# Editing a minibinder against a Streptomyces WXG100 protein

The target is a WXG100 family type VII secretion target from Streptomyces.

Target sequence: MGMNGADLARLRELASKFDGDANQLQGLITSLQTACNDSGGYWTGGKAQQFRAEWESLKPTFDRFVETLRDAGRAARTNADNIDHATN

Starting binder: PPEELAKIIIEQAKELIELHIEAFELLYEFLERILKELEDEDDEDSKKFKEFIRIVMEAAKPKIKELKERKGKLEAAEEEEEE

Computed backbone of the complex, before any changes:
């Protein structure tokens, strides 16, 4: 037996939740980057420079997580649409 | 076939929830480590920065909890079906 309408509705809800989760993670990443940038105007010294360097090194990894989550949300939504169209 | 696609999508949703949890936990753990590295820095600028880090951590914590609850509900629904 294939997915019923309730299963498709739940899958679409999960896809929407993935988009929302990616947006929230992006928001936190942006907030931390802004704090790092702002700290450059008042927080100086070796440890401040070390933190900013470590964040800049890790930020691409978090950016990749956001992209992966958004790609997955799109893929899940496309697959739900395909199943919907295939089940006449 | 639609049945095979539905199974694949559900399995992908499980893995993606786990990925969401890992991403937020990595962020939280990184920030926690930075707070510990800055523990002995008590000048005014360091205190301001630590406060920003704490605000970000507190924003991330409810999301981690929500995702873990969602993962648990998905795993419980799977166990009921597999019986």
């Amino acid at each position: 037996m294939g997915m019923n309408g309730a299963d498709l509705a739940r899958l679409r809800e999960l896809a929407s939740k993935f988009d929302g989760d990616a947006n929230q993670l992006q928001g936190l990443i942006t907030s931390l980057q802004t704090a790092c940038n702002d700290s450059g105007g008042y927080w100086t010294g070796g440890k401040a420079q070390q933190f900013r360097a470590e964040w800049e090194s890790l930020k691409p990894t978090f950016d990749r997580f956001v992209e992966t989550l958004r790609d997955a949300g799109r893929a899940a939504r496309t697959n739900a649409d395909n199943i919907d169209h295939a089940t006449n | 076939p639609p049945e095979e696609l539905a199974k694949i999508i559900i399995e992908q949703a499980k893995e993606l929830i786990e990925l969401h949890i890992e991403a937020f936990e990595l962020l939280y753990e990184f920030l926690e480590r930075i707070l510990k590295e800055l523990e002995d820095e008590d000048d005014e600028d360091s205190k301001k920065f630590k406060e920003f880090i704490r605000i970000v951590m507190e924003a991330a914590k409810p999301k981690i909890k929500e995702l873990k609850e969602r993962k648990g509900k998905l795993e419980a629904a799977e166990e009921e079906e597999e019986e």

All structures and binding changes here are computed from modelled interfaces, and none is measured.

## p.Asp45Glu and p.Phe52Asn

Problem. In the binder's second helix, Asp45 rests on target Tyr42, and Phe52 on target Ala35. What happens if the acid lengthens and the ring becomes an amide?

Solution. Predicted binding is essentially unchanged, so the starting design remains the parent. Both new residues keep the same partners, suggesting that the ring at 52 is dispensable.

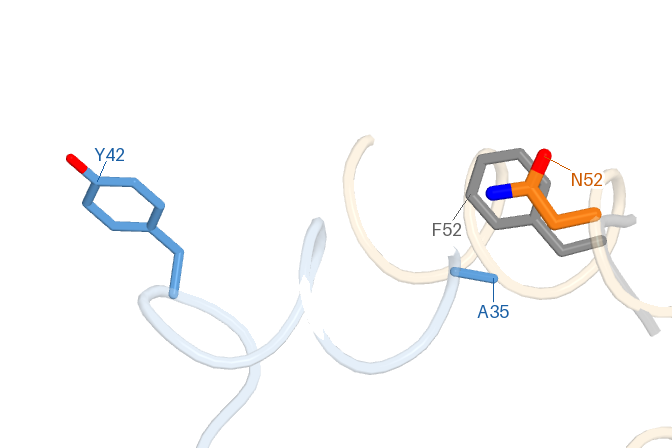
The p.Phe52Asn edit near target Ala35 and Tyr42, with the old side chain gray, the new one orange and target residues blue. These views use one predicted model apiece and draw its polar contacts as dashes; the description keeps to bonds found in a majority of the models.

## p.Ile17Leu, p.Phe49Leu and p.Lys63Asp

Problem. Binder Ile17 touches target Phe18, and Phe49 meets target Ala35, Trp43 and Phe51. Binder Lys63 forms a salt bridge with target Asp21 and a hydrogen bond with Gln24. How do two leucines and a charge reversal fare?

Solution. The mutant is predicted to weaken binding and is dropped. It has no reliable modelled placement, so its contacts are unknown. Repulsion from target Asp21 is plausible, but no edit is isolated.

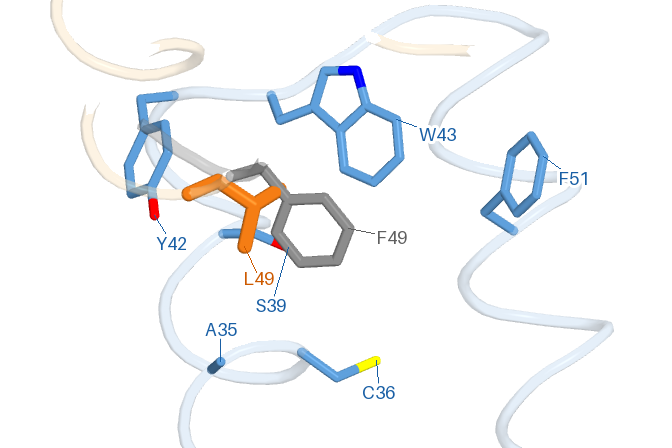
The p.Phe49Leu edit beside target Ala35, Trp43 and Phe51.

## p.Ala23Ile and p.Phe49Leu

Problem. Ala23, in the binder's first helix, touches target Phe65, while Phe49 lies against target Ala35, Trp43 and Phe51. What if one grows and the other shrinks?

Solution. The pair is predicted to strengthen binding greatly, and this mutant becomes the parent. Ile23 reaches target Phe62 as well as Phe65, while Leu49 keeps only Trp43. Isoleucine may fill space between the aromatic rings, though the edits share the credit.

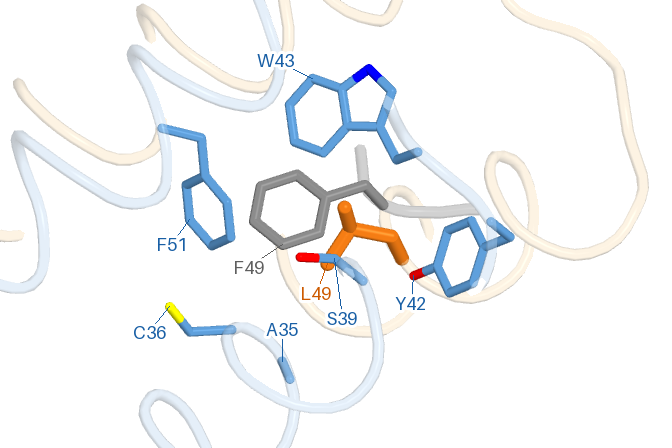
The p.Phe49Leu edit among target Ala35, Tyr42, Trp43 and Phe51.

## p.Phe52Val

Problem. In this parent, binder Phe52 covers target Ser31, Leu32 and Ala35. What does a compact valine do there?

Solution. Valine is predicted to strengthen binding and is carried forward. It touches the same residues, while binder Leu26 gains target Phe62 and binder Leu31 gains target Leu32. A smaller nonpolar group may let the helices settle together better.

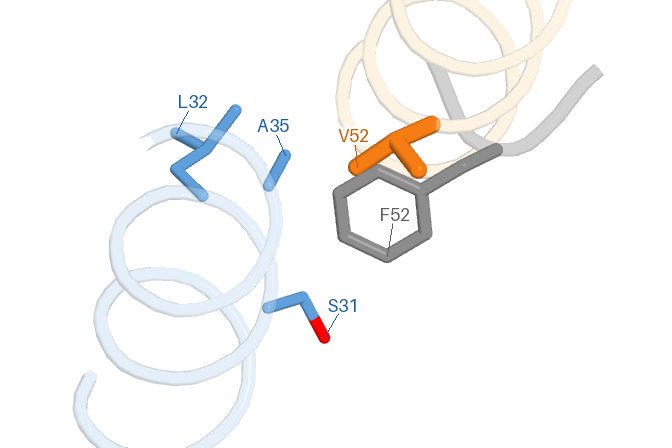
The p.Phe52Val edit facing target Ser31, Leu32 and Ala35.

## p.Glu3Met

Problem. Glu3, near the binder's N-terminus, only grazes target Met1 and Gly2. Does a nonpolar side chain matter here?

Solution. The edit leaves predicted binding about level, and the parent stays. The new methionine meets the target's own Met3, but that loop may be too mobile to reward the contact.

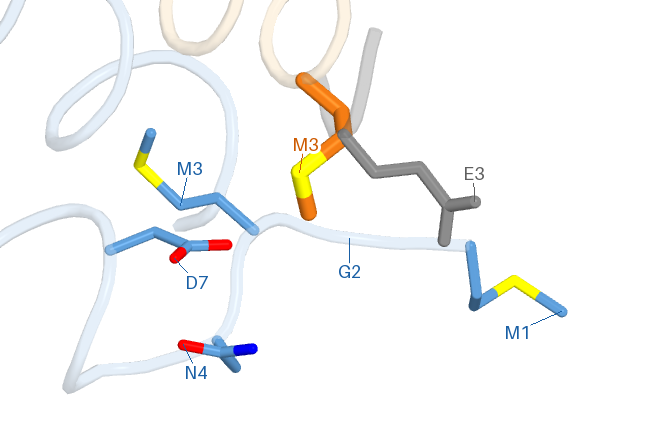
The p.Glu3Met edit near target Met1, Gly2 and Met3.

## p.Leu16Val

Problem. Binder Leu16, in the first helix, sits against target Phe18, Phe65 and Leu69. What follows from shortening it?

Solution. Binding is predicted to strengthen, making this the new parent. Val16 keeps both rings and trades Leu69 for target Thr68 and Ala72. Neighbouring binder Ile17 regains target Phe18, so valine may allow a snugger fit.

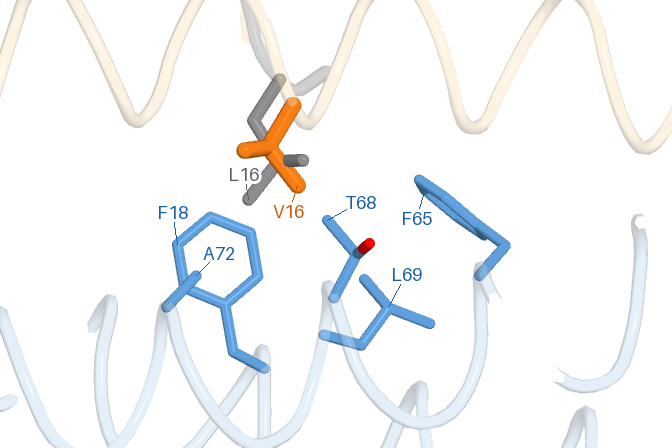
The p.Leu16Val edit among target Phe18, Phe65, Thr68, Leu69 and Ala72.

## p.Asp45Gly

Problem. Binder Asp45 leans on Tyr42 in a target loop. What if its side chain goes?

Solution. No real change in binding is predicted, and the parent is retained. Gly45 hardly reaches Tyr42, which suggests that this contact contributes little.

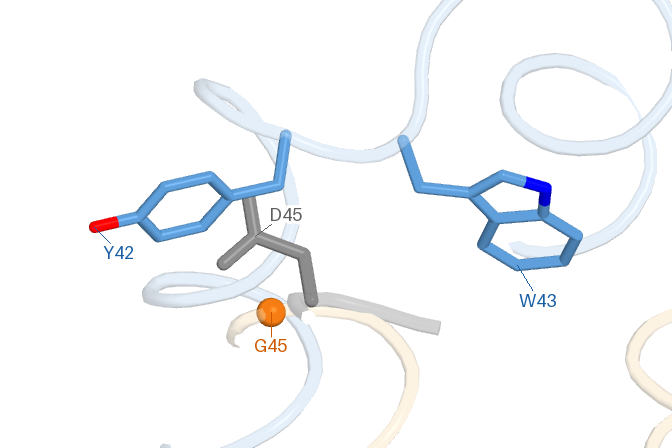
The p.Asp45Gly edit beside target Tyr42 and Trp43.

## p.Glu3Pro, p.Leu26His and p.Glu66Gln

Problem. Binder Glu3 has no lasting partner, Leu26 packs against target Phe62, and Glu66 lies near the like-charged target Asp21. How do proline, histidine and a neutral amide compare?

Solution. Together they are predicted to weaken binding sharply, and none is kept. His26 shifts to target Leu58, while Pro3 and Gln66 make no consistent contact. A polar ring on a hydrophobic surface is a likely cost, although the other edits may contribute.

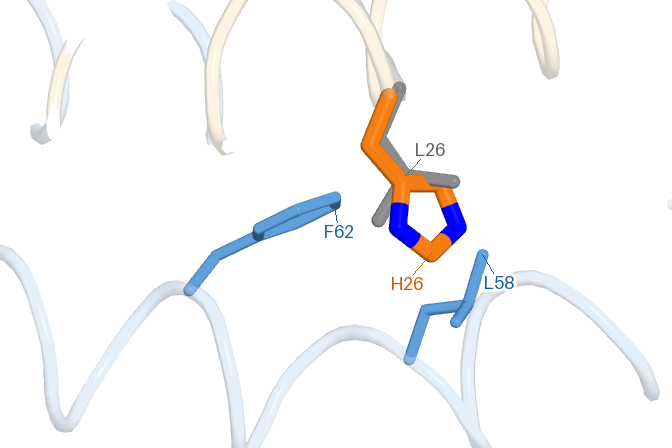
The p.Leu26His edit near target Leu58 and Phe62.

## p.Glu3Ile

Problem. Binder Glu3 still lacks a regular partner. What does a branched nonpolar residue offer?

Solution. Predicted binding hardly moves, so the parent stands. Ile3 touches target Asn4, but as with methionine, a contact at this edge seems to count for little.

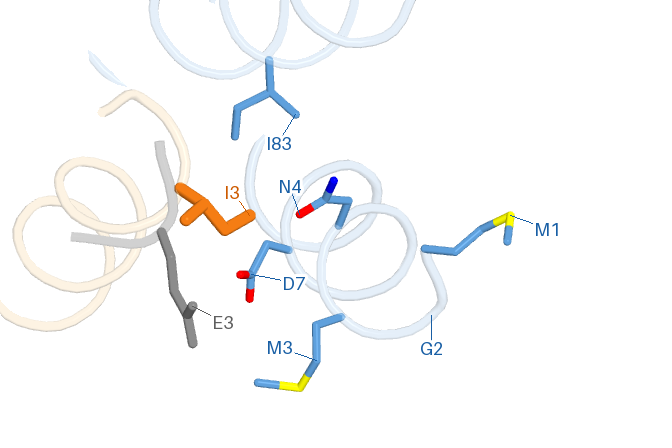
The p.Glu3Ile edit near target Met3, Asn4 and Asp7.

## p.Ile34Glu and p.Glu66Asp

Problem. Binder Ile34 packs against target Phe51, and Glu66 remains close to target Asp21. What comes of a new acid at 34 and a shorter one at 66?

Solution. These edits are predicted to weaken binding and are discarded. Asp66 has no stable partner. Glu34 still touches Phe51 but approaches target Glu54, so repulsion and a charge against an aromatic face may both cost something.

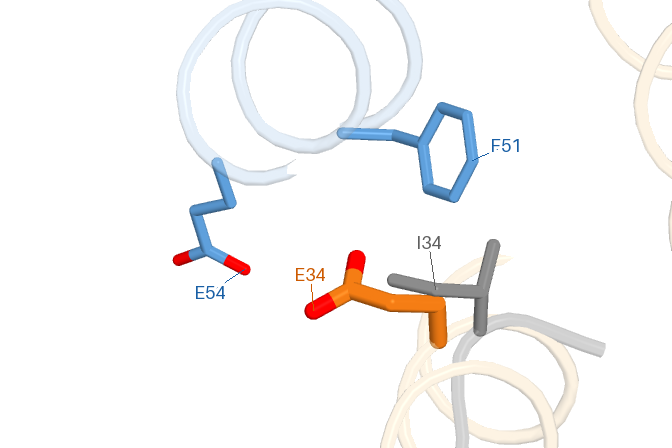
The p.Ile34Glu edit beside target Phe51 and Glu54.

## p.Ile10Leu, p.Ile34Met and p.Leu49Phe

Problem. Binder Ile10 touches target Arg10, and Ile34 touches target Phe51. Binder Leu49 now meets target Ala35, Trp43 and Phe51. What do three swaps between hydrophobic residues bring?

Solution. The model predicts that they weaken binding, so the parent holds. Leu10 moves to target Leu11, Met34 keeps Phe51, and Phe49 adds target Cys36. Binder Leu74 loses target Arg10. These contacts give no clear explanation, though shape may matter beyond hydrophobicity.

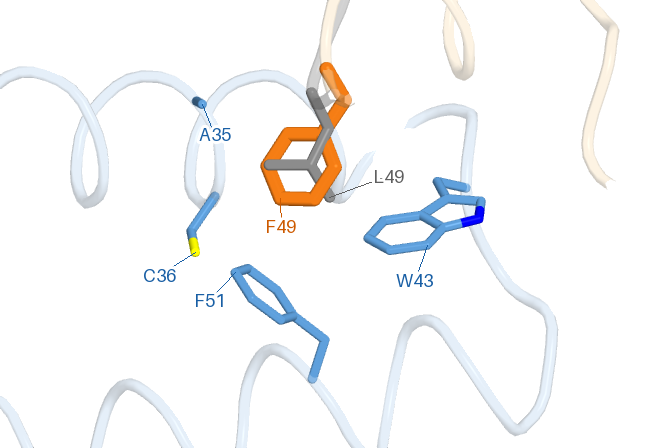
The p.Leu49Phe edit among target Ala35, Cys36, Trp43 and Phe51.

## p.Ala59Ser

Problem. Ala59, in the binder's second helix, just brushes target Gln24 and Leu28. Does an added hydroxyl matter?

Solution. Binding is predicted to stay much the same, and alanine remains. Ser59 rests against Leu28 but gains no hydrogen bond to the target, perhaps explaining the indifference.

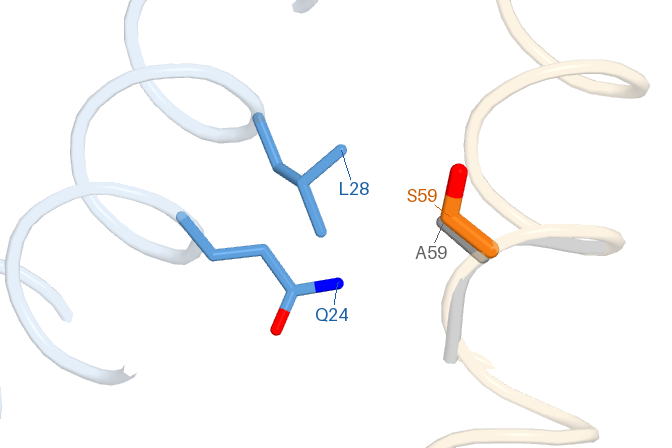
The p.Ala59Ser edit near target Gln24 and Leu28.

## p.Ala6Tyr, p.His20Ala and p.Leu74Ile

Problem. Binder Ala6 scarcely reaches target Leu11, Asn79 and Ile83. Binder His20 contacts target Asp21, Phe65 and Leu69, and Leu74 touches target Arg10. What results from adding one ring, removing another and moving a branch?

Solution. This combination is predicted to strengthen binding and becomes the parent. Tyr6 spreads over target Met3, Asp7 and Leu11, Ala20 keeps only Phe65, and Ile74 skims target Leu14. Tyrosine may fill open space while alanine eases crowding, but their effects cannot be separated.

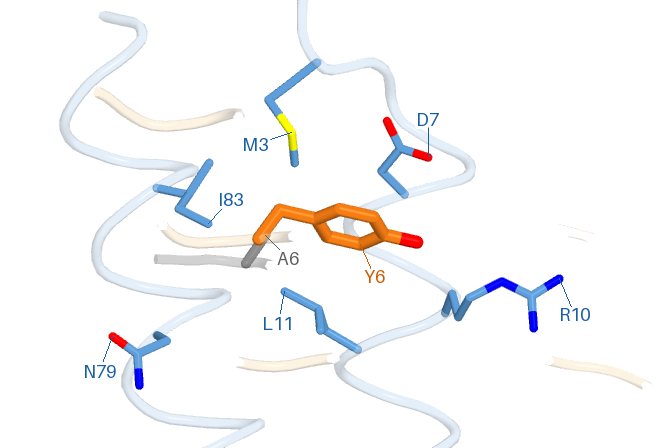
The p.Ala6Tyr edit near target Met3, Asp7 and Leu11.

## p.Asp45Gly

Problem. In the current parent, binder Asp45 touches target Trp43. How does glycine fare in this setting?

Solution. The mutant has no appreciable effect on predicted binding and is set aside. Gly45 forms a backbone hydrogen bond to Trp43, which may simply offset the lost side-chain contact.

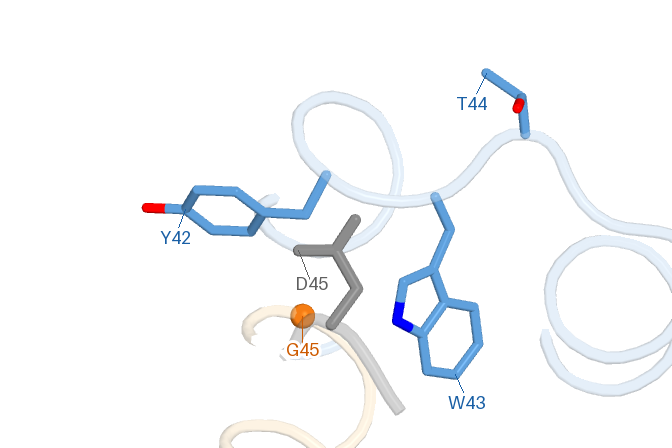
The p.Asp45Gly edit beside target Tyr42, Trp43 and Thr44.

## p.Val56Gln

Problem. Binder Val56, in the second helix, lies against target Leu28 and Leu32. What does a longer, polar side chain do?

Solution. Glutamine is predicted to weaken binding, so valine stays. Gln56 keeps both leucines and adds target Ser31, which binder Val52 loses. Its amide probably gives up water without finding a compensating partner.

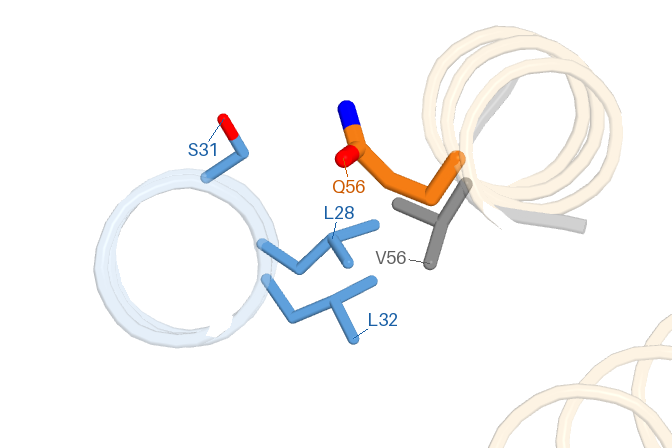
The p.Val56Gln edit facing target Leu28, Ser31 and Leu32.

## p.Ile34Ser and p.Leu49Glu

Problem. Binder Ile34 and Leu49 both touch target Phe51, and Leu49 also meets Trp43. What happens when both turn polar?

Solution. Binding is predicted to weaken severely, and the parent is kept. The binder sits differently: Ser34 touches target Lys47, and Glu49 hydrogen-bonds to the backbone of target Gly46, Lys47 and Ala48. Those bonds apparently cannot replace nonpolar packing on the aromatic rings.

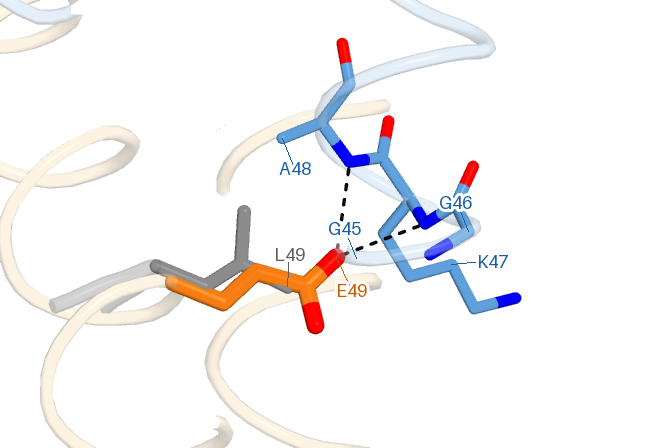
The p.Leu49Glu edit near target Gly45, Gly46, Lys47 and Ala48, with the old binder overlaid on the new pose.

## What this target wants

The best design carries p.Ala6Tyr, p.Leu16Val, p.His20Ala, p.Ala23Ile, p.Phe49Leu, p.Phe52Val and p.Leu74Ile. Its interface is confidently modelled, and it is predicted to bind far more strongly than the starting design.

Final binder: PPEELYKIIIEQAKEVIELAIEIFELLYEFLERILKELEDEDDEDSKKLKEVIRIVMEAAKPKIKELKERKGKIEAAEEEEEE

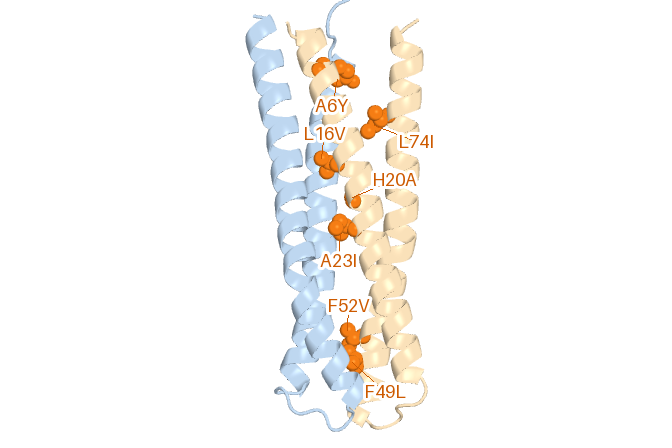
The final complex, with the target pale blue, the binder pale orange and side chains that differ from the start as orange spheres.

The predictions favor a continuous hydrophobic face with carefully sized side chains. On the binder's first helix, Val16 meets target Phe18, while Ile23, Leu26 and Leu27 gather around target Phe62, and Phe30 and Ile34 cover target Phe51. On the second, Leu49 meets target Trp43 and Phe51, while Val52 and Val56 line the target helix from Leu28 to Ala35.

Compact valines at binder positions 16 and 52 each strengthen predicted binding on their own. Larger residues at 6 and 23, alanine at 20 and leucine at 49 have support only in combination. Binder Lys63 and Arg70 form salt bridges with target Asp21, so positive charge looks suitable there. Positions 3, 45 and 59 appear tolerant, with little to gain.

The predictions argue against polar residues on the hydrophobic face, directly at binder position 56 and through combined edits at 26, 34 and 49. They also caution against placing new acids near target Asp21 or Glu54, and against assuming that an extra contact means a better fit.